Biochemist: The target is an HTH gntR-type domain-containing protein from unclassified Roseburia, possibly just one domain: MIQLNYKEARPLYEQIKESIRKMVISNAFLADEKLPSVREMASQLAVNPNAIERAYQELEQDGYVYRRKDEGTFVAKENRVNEMRRRELMQKFDLVVRELSELSVSSNELAERVEVITKGDKTF

The starting design is an 87-residue minibinder: MSEDEIAAELYKEVEEKLKRLKEFSEEELKELAELSKRLTEFYLTRDSFKAHDNALTLDIATTMIKKRIAKKREERRRSGGGGGSSN

Predicted structure:
């Protein structure tokens, strides 16, 4: 049984949504894998089903899951998951590049590093 | 190494194994579910939002592992149940 602290930084449904989203993006949940039903998840977490339903609804709106009639909720298909993973990685890349620029790494240095990494190990 | 540092290493182990659930035997899945459950219980003893986020995430993971165990049991029943079943 989860006993919450006096104050929570975020609504419960948002915490659930974020946890599932991260698992989808990291491949902890596989493409097309069936999620627990709202009832099953609420029972396991000992939380109000409304929080699960809202989390699933928002995950569907954002494209991380999809629903099949009479079969439940599933992680998005592989091409969709890969698209979302690429987007998240590019956002992290932008943040890292911005910090490197503040440390005086030039765009030419960044470009050369990208070229080395993406070409693999071909040096002699 | 502190209890928090040990738990963090085990959390990473759970995360890596979750990526390979379909590769695991039923017994390996049971061991992973038990680890995940123990980590959930540990994080619930901590007084921080991050620890409770970890507990929530692990609780969700345990649910997924249990569904995978049930799926493996069903797969074993169908393939071992006499072959050629038309159900």
């Amino acid at each position: 049984m989860i006993q919450l602290n006096y104050k929570e930084a975020r609504p419960l449904y948002e915490q659930i949504k974020e946890s599932i989203r991260k698992m989808v993006i990291s491949n902890a949940f596989l493409a097309d894998e069936k999620l627990p039903s709202v009832r099953e998840m609420a029972s396991q977490l000992a939380v109000n089903p409304n929080a699960i339903e809202r989390a699933y609804q928002e995950l569907e709106q954002d494209g991380y899951v999809y629903r099949r009639k009479d079969e439940g909720t599933f992680v998005a298909k592989e091409n969709r998951v890969n698209e979302m993973r690429r987007r998240e990685l590019m956002q992290k890349f932008d943040l890292v590049v911005r910090e490197l620029s503040e440390l005086s790494v030039s765009s030419n240095e960044l470009a050369e590093r990208v070229e080395v990494i993406t070409k693999g190990d071909k040096t002699f | 190494m502190s209890e928090d540092e040990i738990a963090a290493e085990l959390y990473k182990e759970v995360e890596e194994k979750l990526k390979r659930l379909k590769e695991f035997s039923e017994e390996e899945l049971k061991e992973l579910a038990e680890l995940s459950k123990r980590l959930t219980e540990f994080y619930l003893t901590r007084d921080s939002f991050k620890a409770h986020d970890n507990a929530l995430t692990l609780d969700i993971a345990t649910t997924m592992i249990k569904k995978r165990i049930a799926k493996k049991r069903e797969e074993r029943r169908r393939s071992g149940g006499g072959g050629g079943s038309s159900n």

Where do they meet?

Structural biologist: Mainly along the binder's third helix. Its Leu56, Ile60 and Met64 cover a hydrophobic patch that includes target Ile16, Met23, Phe29 and Leu45, flanked by target Arg10, Glu33 and Gln44. The binder's first helix touches the loop around target Ala28. All structures and binding changes here are computed, with no measurement to confirm them.

Biochemist: What happens in the first trial, with binder Lys19 to Gln and Asp53 to Tyr?

Structural biologist: A large predicted loss, with no reliable placement of the binder. Lys19 originally touches target Asn27, and Asp53 forms a salt bridge with target Arg10. Tyrosine cannot supply that charge, though either substitution could be responsible.

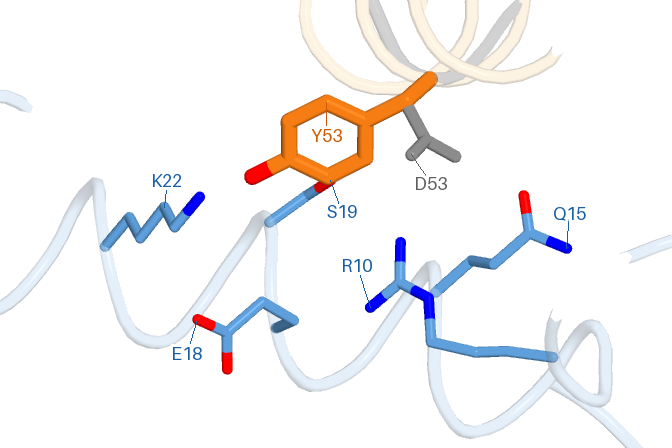
Asp53 to Tyr, overlaid on the earlier pose near target Arg10, with the old side chain gray, the new orange and target residues blue. Each close-up shows one of several predicted models, with close polar atoms joined by dashes; some don't hold up in repeat predictions, and the text doesn't count them.

Biochemist: And Leu18 to Glu with Ala61 to Val?

Structural biologist: Strongly disfavored by the calculation, again without a trustworthy pose. In the starting design, Leu18 rests against target Ala28 and Ala61 grazes target Met23. A charge beside that nonpolar loop residue may be costly.

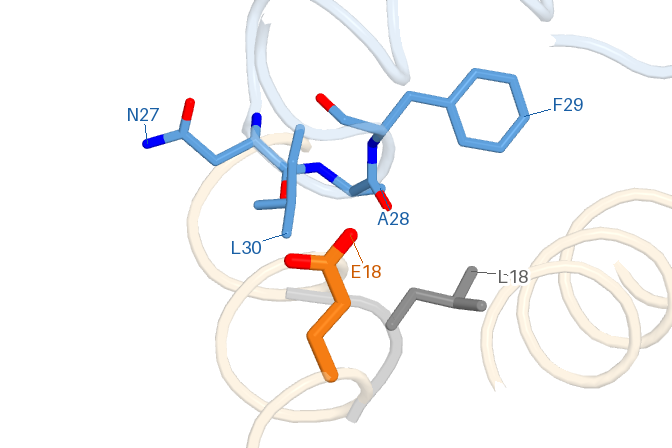
Leu18 to Glu, overlaid on the earlier pose near target Ala28 and Phe29.

Biochemist: What about Ile60 to Met and Lys67 to Arg?

Structural biologist: No real predicted change, so the starting design stays. Met60 trades target Met23 and Phe29 for Ile16 and Ser19, while Arg67 preserves the salt bridge to target Glu40. Both keep the original chemistry, which may explain the tolerance.

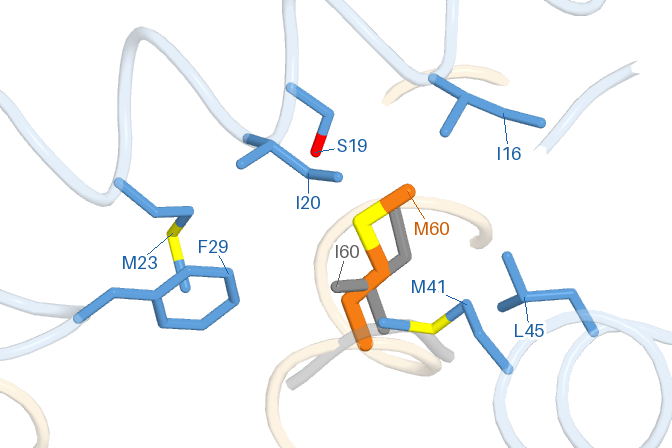
Ile60 to Met among target Ile16, Ile20, Met23, Phe29 and Leu45.

Biochemist: Leu44 to Trp, Leu56 to Lys and Asp59 to Tyr?

Structural biologist: The predicted loss is large and the pose uncertain. Leu44 has no stable target contact to lose, but Leu56 and Asp59 both adjoin target Leu45. Burying lysine's charge there is one plausible cause.

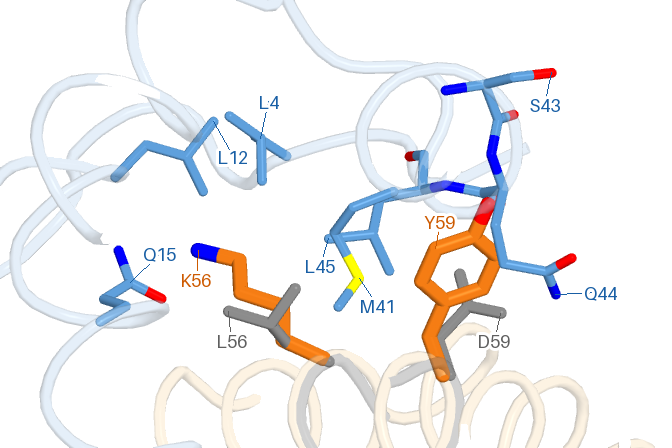
Leu56 to Lys and Asp59 to Tyr, overlaid on the earlier pose near target Gln15, Gln44 and Leu45.

Biochemist: How do Asp59 to Ser and Thr63 to Val fare?

Structural biologist: The calculation favors them, making this the best design so far. Ser59 gives up a hydrogen bond to target Gln44, while Val63 keeps threonine's contacts with target Pro36, Met41 and Gln44. Shedding a charge and a hydroxyl may suit this largely nonpolar surface.

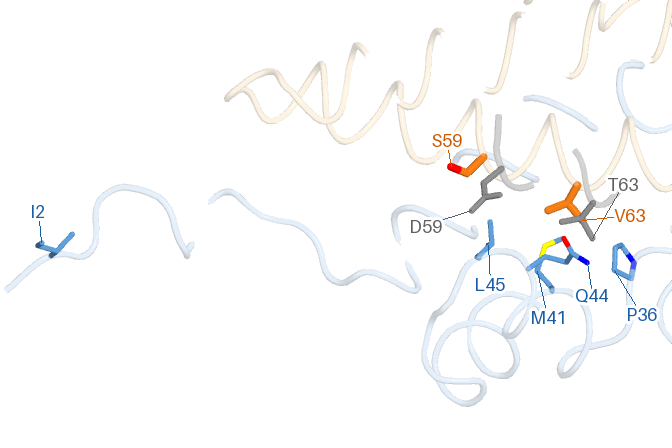
Thr63 to Val and Asp59 to Ser beside target Pro36, Met41, Gln44 and Leu45.

Biochemist: From there, Leu18 to Met, Phe49 to Asp and His52 to Asn?

Structural biologist: Essentially neutral in the calculation, and not kept. Met18 reaches target Phe29, and Asn52 retains the hydrogen bond to target Gln15 while adding one to the target's Asn5 backbone. Asp49 replaces aromatic packing with a like charge near target Glu8, perhaps cancelling any benefit.

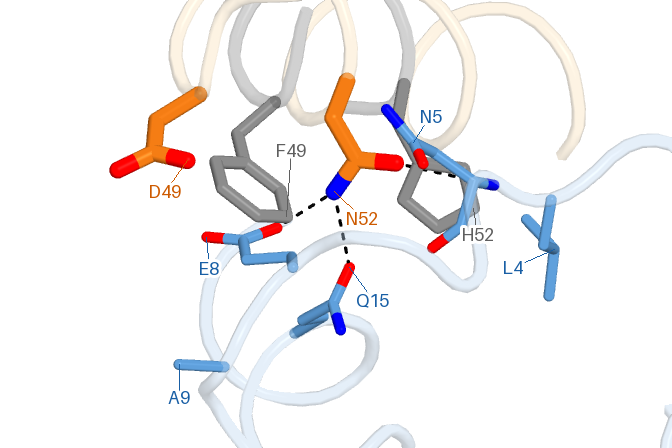
His52 to Asn and Phe49 to Asp near target Asn5, Glu8 and Gln15.

Biochemist: Phe49 to Ile, Lys50 to Glu and Lys67 to Met?

Structural biologist: A predicted gain, and all three carry forward. Ile49 makes less contact than phenylalanine, and position 50 has no lasting partner either way. Met67 extends lysine's contact with target Pro36 to Lys34 and Leu35. That broader packing may help, but it isn't tested alone.

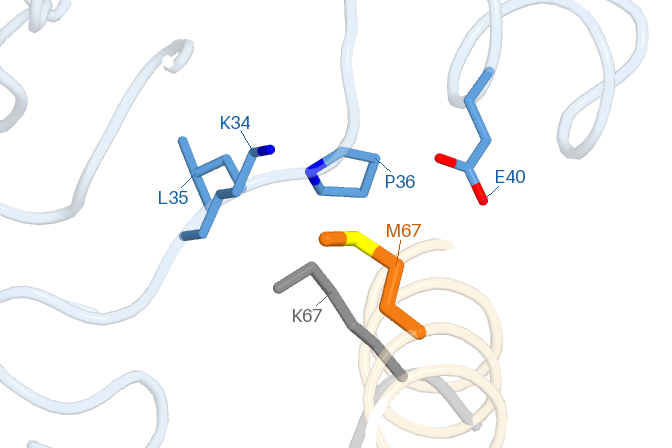
Lys67 to Met beside target Lys34, Leu35 and Pro36.

Biochemist: Met64 to Thr with Arg68 to Lys?

Structural biologist: The calculation disfavors the pair. Thr64 keeps target Phe29 but loses Leu35 and Pro36, possibly because it is too short. Lys68 only brushes target Glu33, where arginine makes a salt bridge.

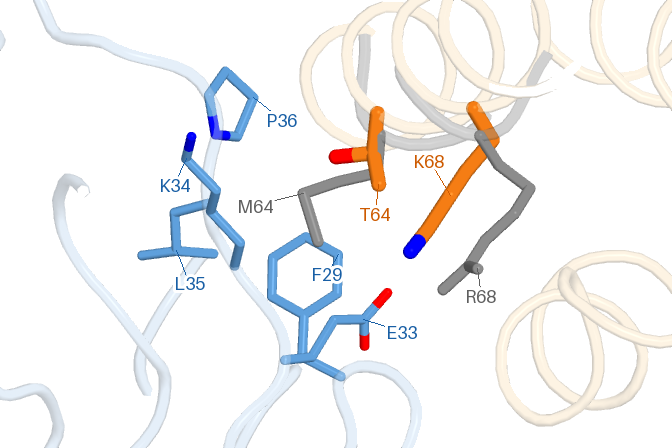
Met64 to Thr and Arg68 to Lys near target Phe29, Glu33, Leu35 and Pro36.

Biochemist: Glu15 to Asp and Arg68 to Phe?

Structural biologist: Predicted binding holds about level, so neither is adopted. Position 15 stays peripheral. Phe68 loses the salt bridge to target Glu33, but the binder's Lys22 picks it up, which may compensate.

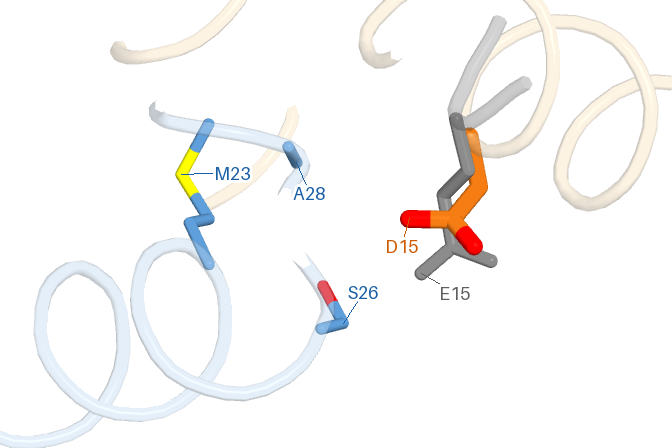
Glu15 to Asp near target Met23, Ser26 and Ala28.

Biochemist: Lys19 to Tyr and Arg68 to Asp?

Structural biologist: These bring a large predicted loss. Tyr19 touches target Ser26 instead of Asn27 and Ala28. Asp68 loses hold of target Glu33, which its charge might repel, and the binder's Met64 leaves target Leu35 and Pro36.

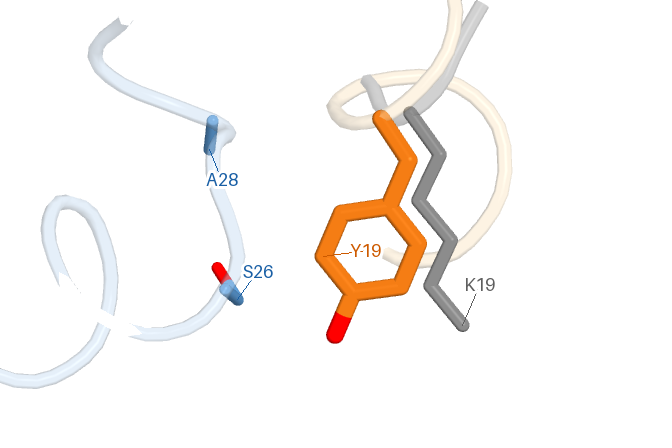
Lys19 to Tyr near target Ser26 and Ala28, with the old binder overlaid on the new pose.

Biochemist: Thr57 to Phe, Thr62 to Ile and Val63 to Tyr?

Structural biologist: Disfavored by the calculation. Phe57 cannot make threonine's hydrogen bond to target Ser19, and Ile62 merely skims target Gln44. Tyr63 gains a hydrogen bond to target Glu40 but leaves Met41. The rings may be too bulky for a close fit.

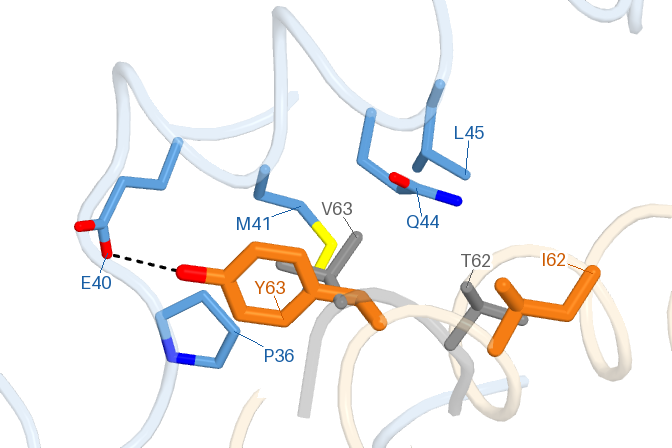
Val63 to Tyr and Thr62 to Ile near target Pro36, Glu40, Met41 and Gln44.

Biochemist: Lys19 to Gln, with Ser59 back to Asp?

Structural biologist: That gives a predicted loss, and the pose shifts. Gln19 slips off target Asn27 and Ala28, while Asp59 sits against target Leu45. Lost loop contact or a charge beside leucine could each contribute.

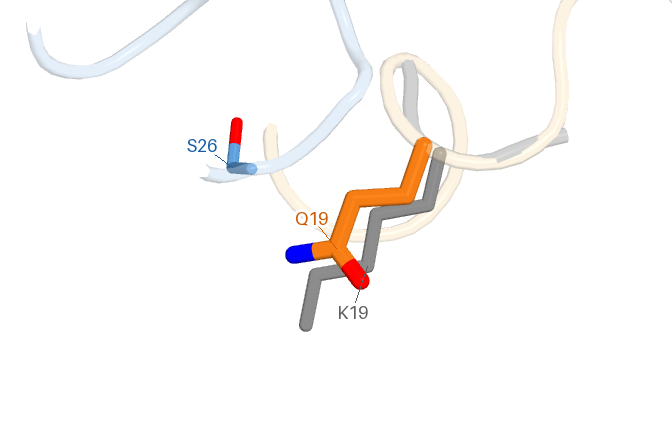
Lys19 to Gln near target Ser26, with the old binder overlaid on the new pose.

Biochemist: Leu56 to Phe and Val63 to Gln?

Structural biologist: The calculation strongly disfavors them. Phe56 exchanges target Ile16 for Leu12 and Leu45, and Gln63 keeps only target Pro36, losing Met41 and Gln44. Both sites may prefer compact aliphatic side chains.

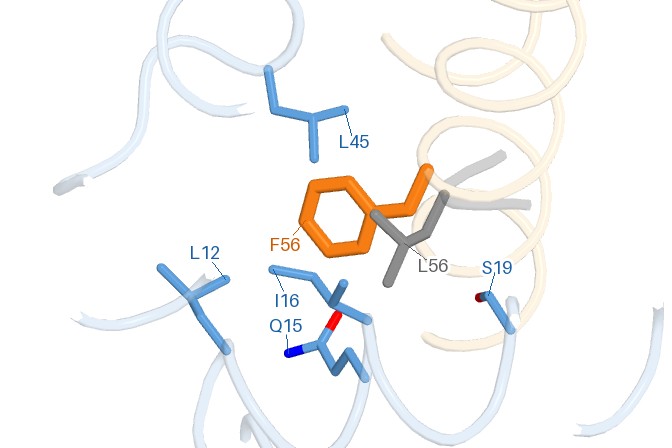
Leu56 to Phe among target Leu12, Gln15, Ile16 and Leu45.

Biochemist: Lys19 to Leu and Lys66 to Gly?

Structural biologist: The pair registers a predicted loss. Leu19 moves from target Asn27 and Ala28 to Ser26. Gly66 forfeits a hydrogen bond to target Gln44 and may also loosen the helix.

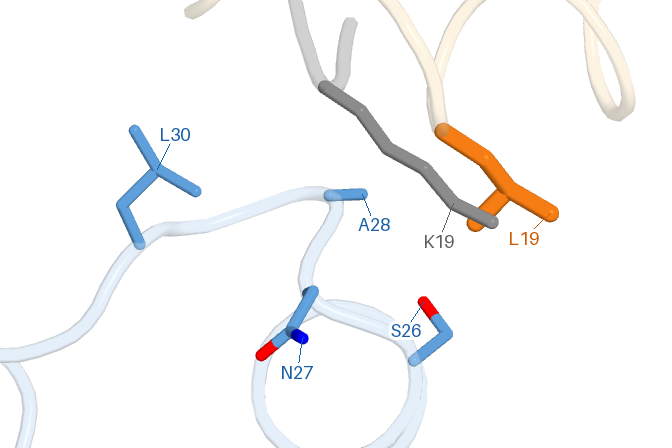
Lys19 to Leu near target Ser26, Asn27 and Ala28.

Biochemist: Ala61 to Leu and Met67 to Leu?

Structural biologist: A predicted loss results. Position 61 remains marginal, and Leu67 keeps target Pro36 but drops Lys34 and Leu35. The contacts don't establish which substitution is responsible.

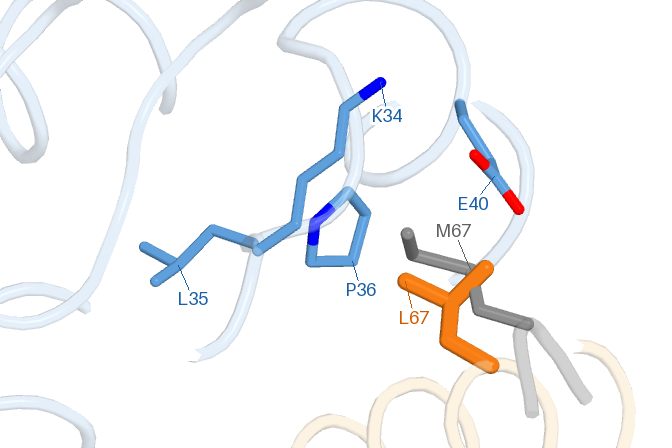
Met67 to Leu beside target Lys34, Leu35 and Pro36.

Biochemist: His52 to Asn and Met64 to Lys?

Structural biologist: Favored by the calculation, and now the best design so far. Asn52 preserves the hydrogen bond to target Gln15. Lys64 leaves target Leu35 and Pro36 but still lies against Phe29, hydrogen-bonds to the target's Ala28 backbone and takes over the Glu33 salt bridge from the binder's Arg68. A long nonpolar stem with a charged tip seems suited to this edge, though Asn52 may contribute too.

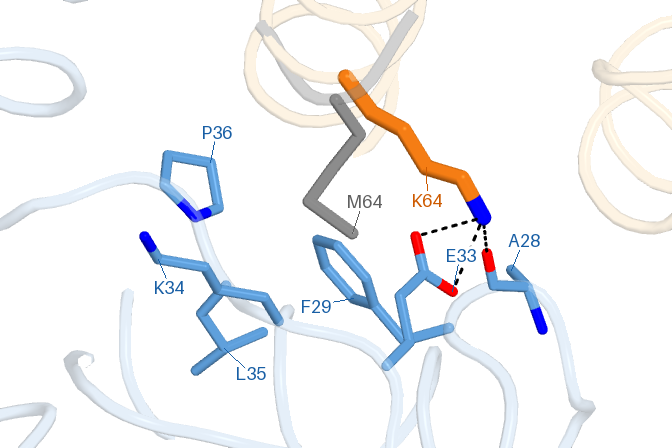
Met64 to Lys near target Ala28, Phe29 and Glu33.

Biochemist: Ala8 to Ser and Glu41 to Ala?

Structural biologist: The prediction hardly moves, and they are not retained. Neither position consistently touches the target, before or after.

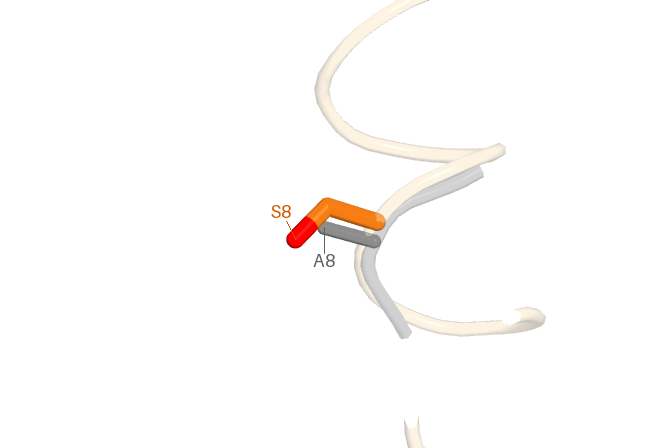
Ala8 to Ser, with no target residue close enough to draw.

Biochemist: Asp53 to Glu and Met67 to Val?

Structural biologist: The calculation is about indifferent, so these aren't kept. Glu53 maintains the salt bridge to target Arg10. Val67 touches target Pro36, methionine's only partner in this version of the design.

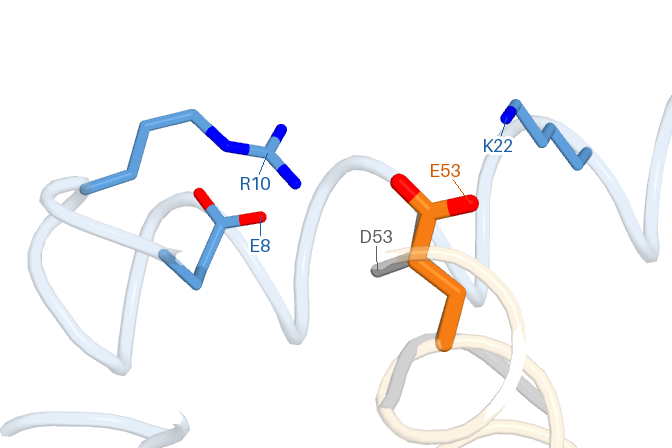
Asp53 to Glu near target Glu8, Arg10 and Lys22.

Biochemist: Which design is best overall?

Structural biologist: The one carrying Ile49, Glu50, Asn52, Ser59, Val63, Lys64 and Met67. It shows a large predicted gain over the start, with a confidently modelled interface: MSEDEIAAELYKEVEEKLKRLKEFSEEELKELAELSKRLTEFYLTRDSIEANDNALTLSIATVKIKMRIAKKREERRRSGGGGGSSN

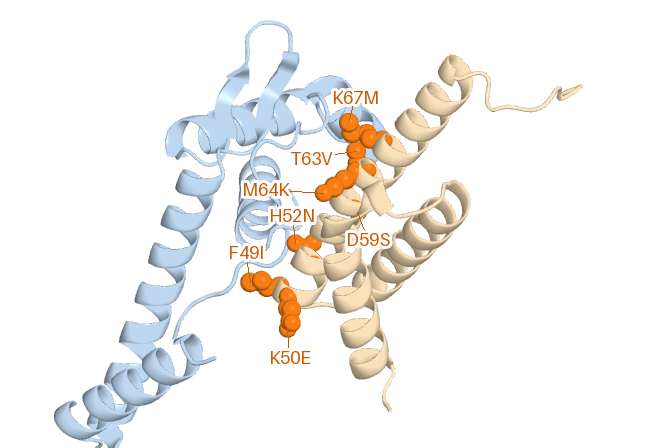
The final complex, with the target pale blue, the binder pale orange and side chains that differ from the start as orange spheres.

Biochemist: So what does this target want from a binder?

Structural biologist: The predictions favor an aliphatic core on the third helix: Leu56 against target Ile16, isoleucine or methionine at 60 against target Met41 and Leu45, and Val63 by target Pro36, which a nonpolar residue at 67 also covers. Around it, they favor an acid at 53 for target Arg10, Lys64 for target Glu33, hydrogen bonds from Asn52 and Thr57 to target Gln15 and Ser19, and a small neutral residue at 59. Leu18 and Lys19 hold the loop at target Asn27 and Ala28.

They argue against charge at 18 or 56, rings at 53, 56, 57 or 63, glutamine at 63, a short residue at 64, glycine at 66, an acid at 68 and replacing Lys19. Because the substitutions come in groups, each preference remains an inference.